Q: The target is a polyisoprenoid-binding protein from Silvanigrella.

Target sequence: MNMLNVLKATVLSISIFSFISINADIIKETEYQLNKTESEIKFKIKNFGLLTVEGKFEEFSGSIKIANDFEKSQVNANVNISSINTENKSRDEHLRSKDFFETAKYPIMIFKSTNIKGNVENFKMEGDLTIKGITKKVTFDCNSSATNAKDDTSKQTEIFNAETSINRKDFSIENGATIGDEVKIYLKIKPEK

Starting minibinder sequence: DYSNYFKGKTPGEKEKLKALDRDYLRQVEAMYDRAVAAGNPKNAELIRRLRKARADIRSLIAR

A: However plausible they seem, the structures and binding effects described here are computed, not measured.

Q: What does the first step, Y24Q/I57M, do?

A: Predicted binding is reduced. In the starting binder, Tyr24 on helix 1 hydrogen-bonds to target Asn47 and Arg91 and lies against Phe48 and Leu51, while Ile57 on helix 2 also meets target Phe48. The variant has no reliable placement, so neither mutation can be singled out. The starting design remains the baseline.

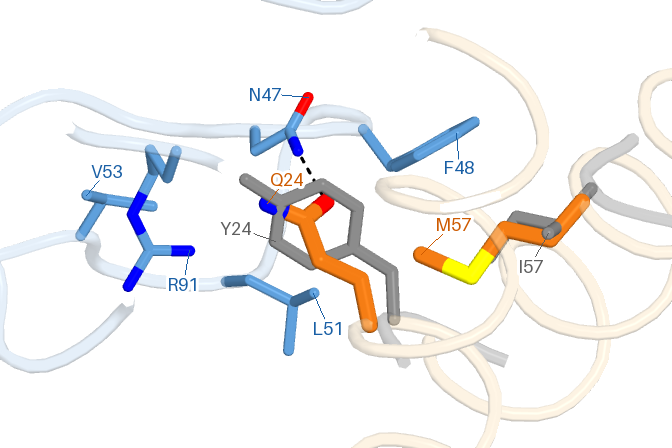
Y24Q/I57M, with old side chains in gray, new ones in orange, and target residues including Asn47, Phe48, Leu51 and Arg91 in blue. Throughout, dashed lines are the polar contacts of just the one model drawn; a bond that most other predictions lack is treated as absent in the text.

Q: What about Y24D/V28L?

A: It ranks higher and becomes the baseline. Binder Asp24 keeps the hydrogen bond to target Asn47 and the contact with Leu51, but gives up Arg91 and Phe48. One turn along, Leu28 reaches target Leu50 as well as Leu51, which valine already touches. Wider hydrophobic coverage may help, though the two mutations cannot be separated.

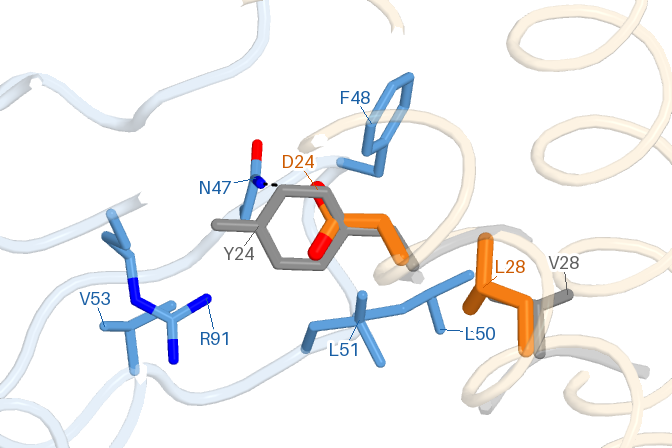
Y24D/V28L beside target Asn47, Phe48, Leu50, Leu51 and Arg91.

Q: How does R49E/I57F fare on helix 2?

A: Predicted affinity decreases sharply. Binder Arg49 hydrogen-bonds to the backbone of target Gly49 and rests on Leu50. Glutamate cannot donate that bond, and phenylalanine at 57 may crowd target Phe48, but no dependable complex emerges to confirm either idea.

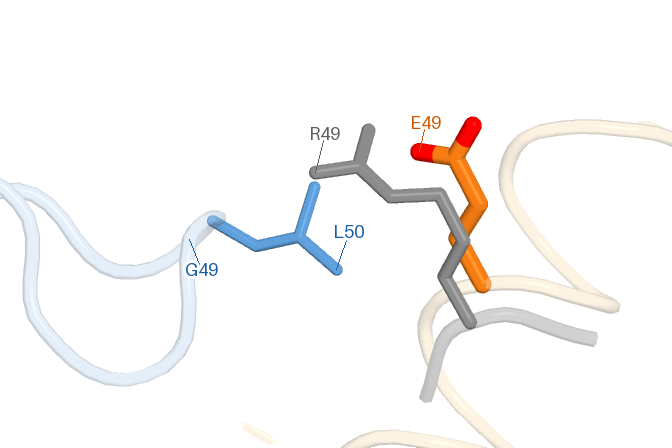
R49E with target Gly49 and Leu50.

Q: And L17P/D24P/I57A?

A: This ranks far lower. In the baseline, Leu17 grazes target His94, Asp24 bonds to target Asn47, and Ile57 touches target Phe48. The variant's binding mode is uncertain. Proline lacks a backbone amide hydrogen, so two of them probably disrupt helix 1.

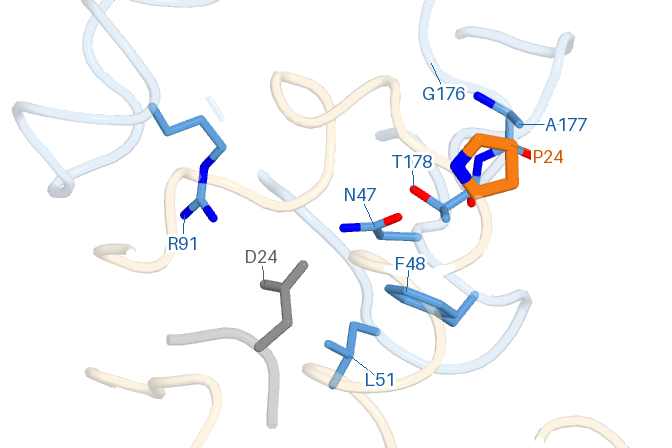
D24P laid onto the baseline's pose, near target Asn47, Phe48, Leu51 and Arg91.

Q: What happens with K9A/L17M?

A: The pair is predicted to impair binding. Alanine removes the salt bridge from Lys9, in a binder loop, to target Asp99, and Met17 loses leucine's faint contact with target His94. The missing charge pair is a plausible cause, although it is not isolated.

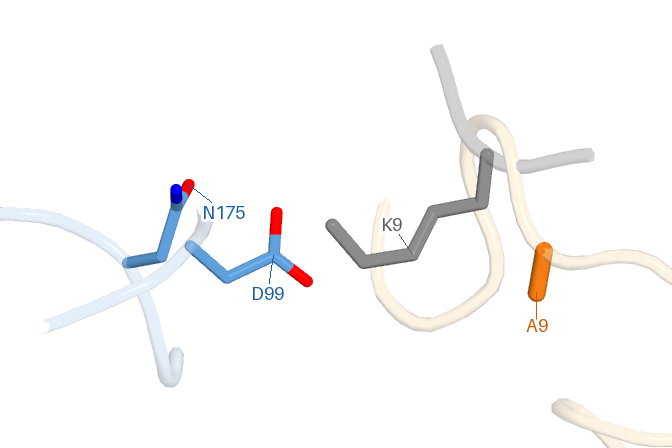
K9A with target Asp99 and Asn175.

Q: What does D23I do alone?

A: Predicted binding is greatly reduced. Asp23 on binder helix 1 hydrogen-bonds to target Asn88, which an isoleucine side chain cannot do, and the variant finds no convincing position on the target. This suggests that the site prefers a polar residue.

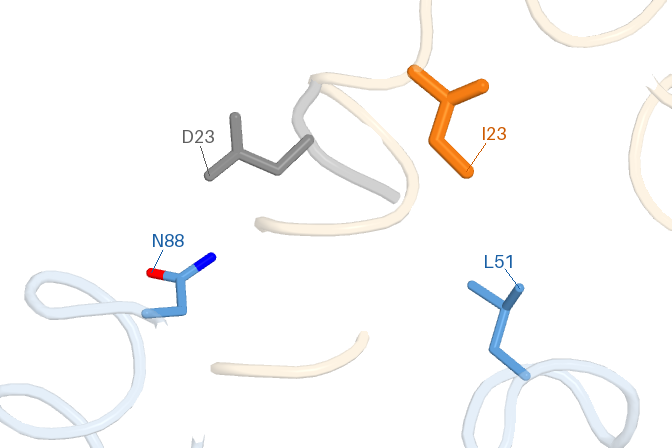
D23I overlaid on the baseline's pose, with target Leu51 and Asn88.

Q: How does K9A/A53L compare?

A: Predicted affinity is lower. On binder helix 2, Leu53 presses against target Phe48 and Leu50, which alanine only brushes, and new contacts appear elsewhere, including a hydrogen bond from binder Gln27 to the backbone of target Thr52. However, the salt bridge to target Asp99 disappears, as do Arg49's bond to target Gly49 and Leu28's contact with target Leu50. The losses seem to outweigh the gains.

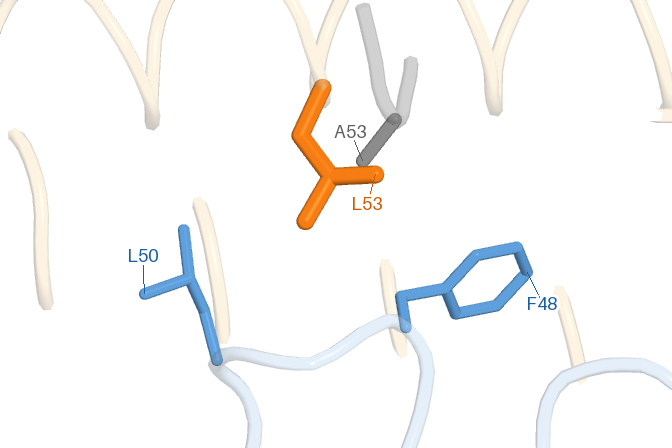
A53L beside target Phe48 and Leu50.

Q: What comes of L17Q/A37R/I57A?

A: Predicted binding is improved, and all three mutations enter the baseline. Binder Gln17 hydrogen-bonds to target His94, replacing a marginal nonpolar contact, while Arg37, like the alanine before it, has no lasting partner. Ala57 still touches target Phe48, and binder Asp24, Leu28 and Asp56 now meet that ring too. The new bond, a closer fit around the ring, or both could be responsible.

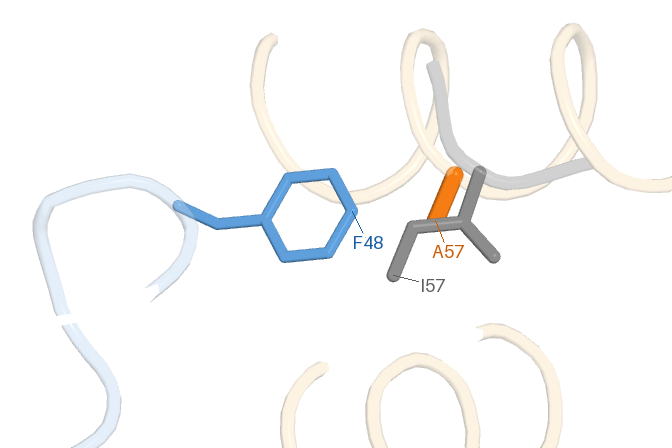
I57A with target Phe48.

Q: And the step to D21L?

A: Predicted affinity increases substantially, making this the baseline. Asp21 on binder helix 1 hardly reaches target Phe48, whereas leucine settles against it. Replacing a charge beside an aromatic ring with a hydrophobic side chain likely explains the gain. Binder Gln17 also fits more closely against target His94, although binder Asp56 and Leu60 lose touch with the Phe48 ring.

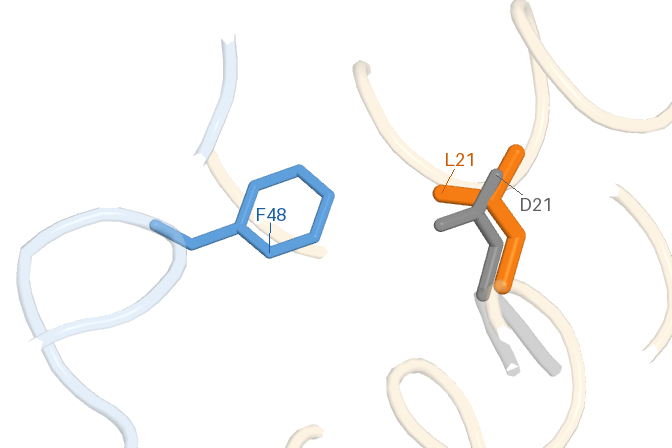
D21L next to target Phe48.

Q: What is the effect of A35V/E45D?

A: Predicted binding is essentially unchanged, so the baseline stays. Neither position, one on each binder helix, engages the target before or after. Binder Asp24 loses its contact with target Leu51 at no evident cost.

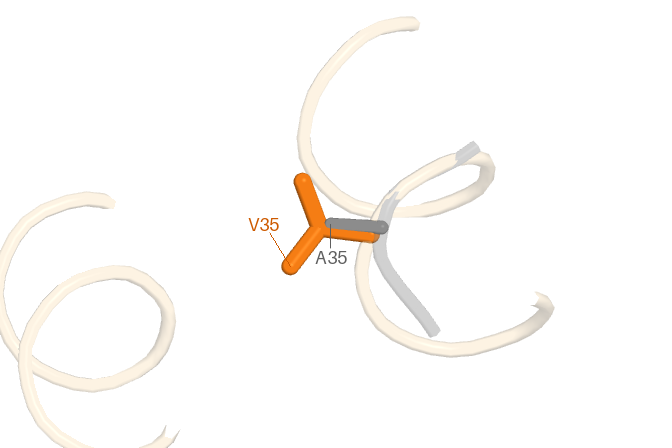
A35V, with no target residue close enough to draw.

Q: How about Y5N/A57W?

A: It ranks much lower. Tyr5, in a binder loop, only skims target Ala177 and Thr178, while Ala57 sits directly against target Phe48. Tryptophan may be too large for that space, but with two mutations and no trustworthy bound structure, this is an inference.

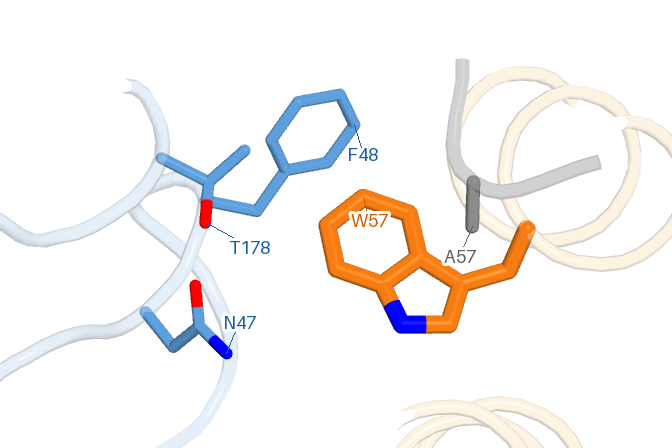
A57W with target Asn47, Phe48 and Thr178.

Q: What does R51E do?

A: Predicted affinity stays about level, and the mutation is not kept. Neither arginine nor glutamate at this helix 2 position makes a stable target contact, which probably explains why reversing the charge is tolerated.

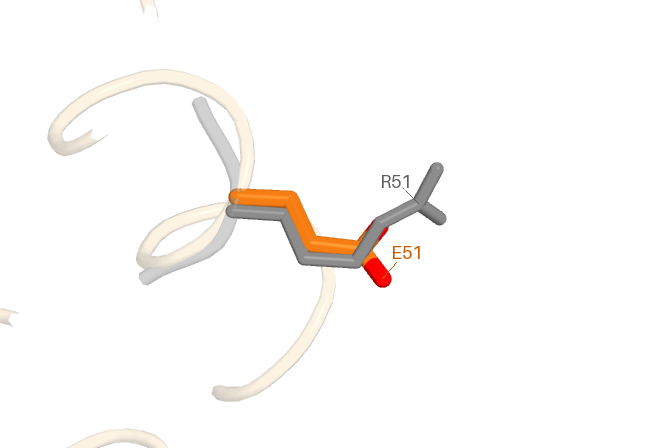
R51E, with no target residue near enough to show.

Q: And A19D/E45D/R63Q?

A: It ranks about the same, leaving the baseline in place. None of these binder positions holds onto the target in either form. The hydrogen bond from binder Gln17 to target His94 is lost, which hints that this bond is not essential.

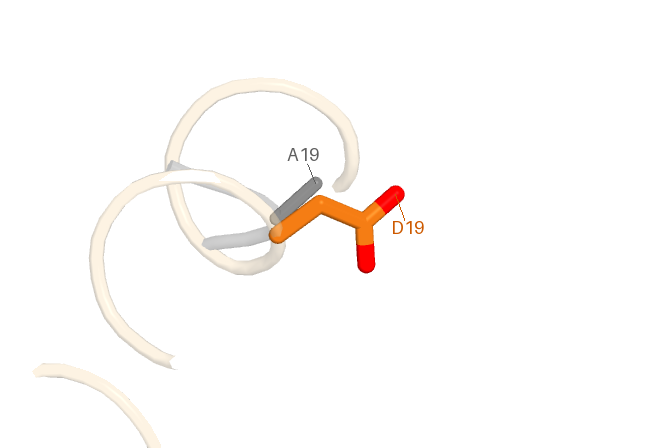
A19D, with no target residue within drawing range.

Q: Where does L20K/D24E/L28R land?

A: It is predicted to impair binding severely. In the baseline, Leu20 nestles against target Ser90, Arg91 and His94, Asp24 bonds to target Asn47, and Leu28 covers target Phe48, Leu50 and Leu51. The variant cannot be placed with confidence. Swapping both leucines for positive charges probably spoils their packing, and the longer glutamate may misalign the hydrogen bond.

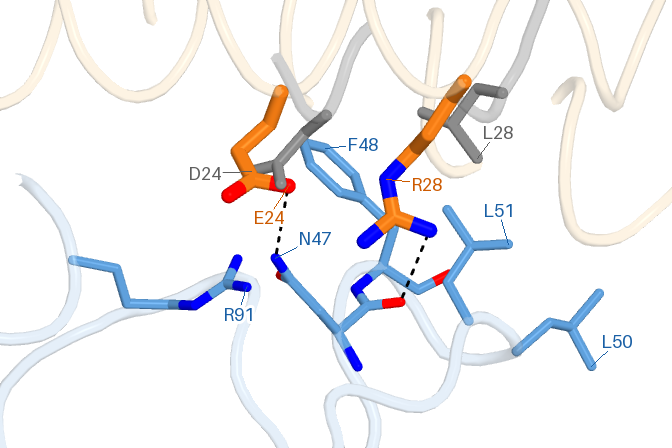
D24E/L28R with target Asn47, Phe48, Leu50, Leu51 and Arg91.

Q: What about K9I/L28I/A53V?

A: Predicted affinity is far lower. The salt bridge to target Asp99 is gone, and binder Glu13 now lies near that like charge. Binder Ile28 keeps target Leu51 but loses Phe48 and Leu50, perhaps because it branches closer to the backbone. Binder Gln17 also loses its bond to target His94. Val53 adds a contact with target Leu50, apparently too little to compensate.

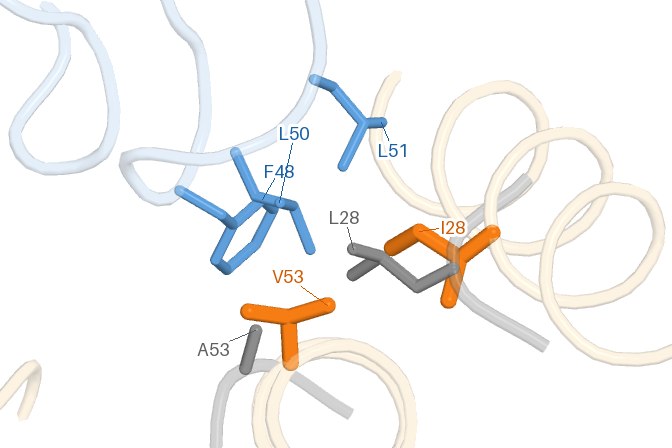
L28I/A53V beside target Phe48, Leu50 and Leu51.

Q: Which design is best overall?

A: The one carrying L17Q/D21L/Y24D/V28L/A37R/I57A, which ranks far higher than the start and has a confidently predicted interface.

Its sequence: DYSNYFKGKTPGEKEKQKALLRDDLRQLEAMYDRAVRAGNPKNAELIRRLRKARADARSLIAR

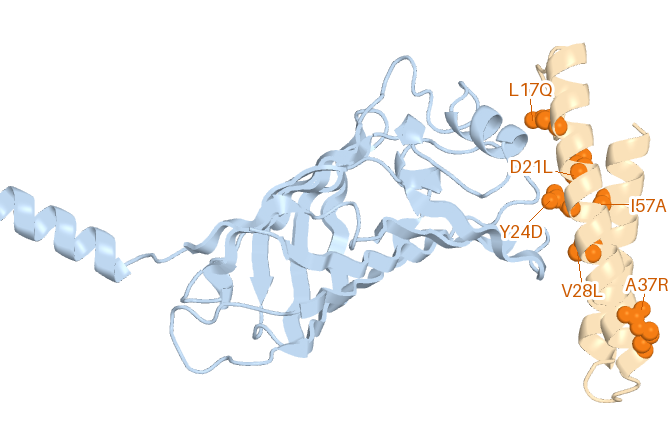
The whole final complex, with the target in pale blue, the binder in pale orange, and side chains that differ from the start as orange spheres.

Q: What does this target want from a binder?

A: The predictions favor hydrophobic cover for target Phe48, Leu50 and Leu51. Binder Leu21 has the clearest support, since its gain comes from a single mutation, and Leu28 spans all three residues. Alanines at binder positions 53 and 57 complete the surface around target Phe48.

Around that patch, the favored binder pairs Asp24 with target Asn47, Arg49 with the backbone of target Gly49, and Lys9 with target Asp99. Binder Leu20 rests against the target helix bearing Ser90, Arg91 and His94, and Gln17 adds a possibly dispensable hydrogen bond there. Binder Asp23 is worth keeping too, given the large predicted cost of isoleucine.

The predictions disfavor prolines in helix 1, aspartate at binder position 21, positive charges at 20 and 28, aromatic bulk at 57, and loss of Lys9 or Arg49, though only the effect at 21 is seen in isolation. The mutations at binder positions 19, 35, 45, 51 and 63, outside the interface, make little difference to predicted binding.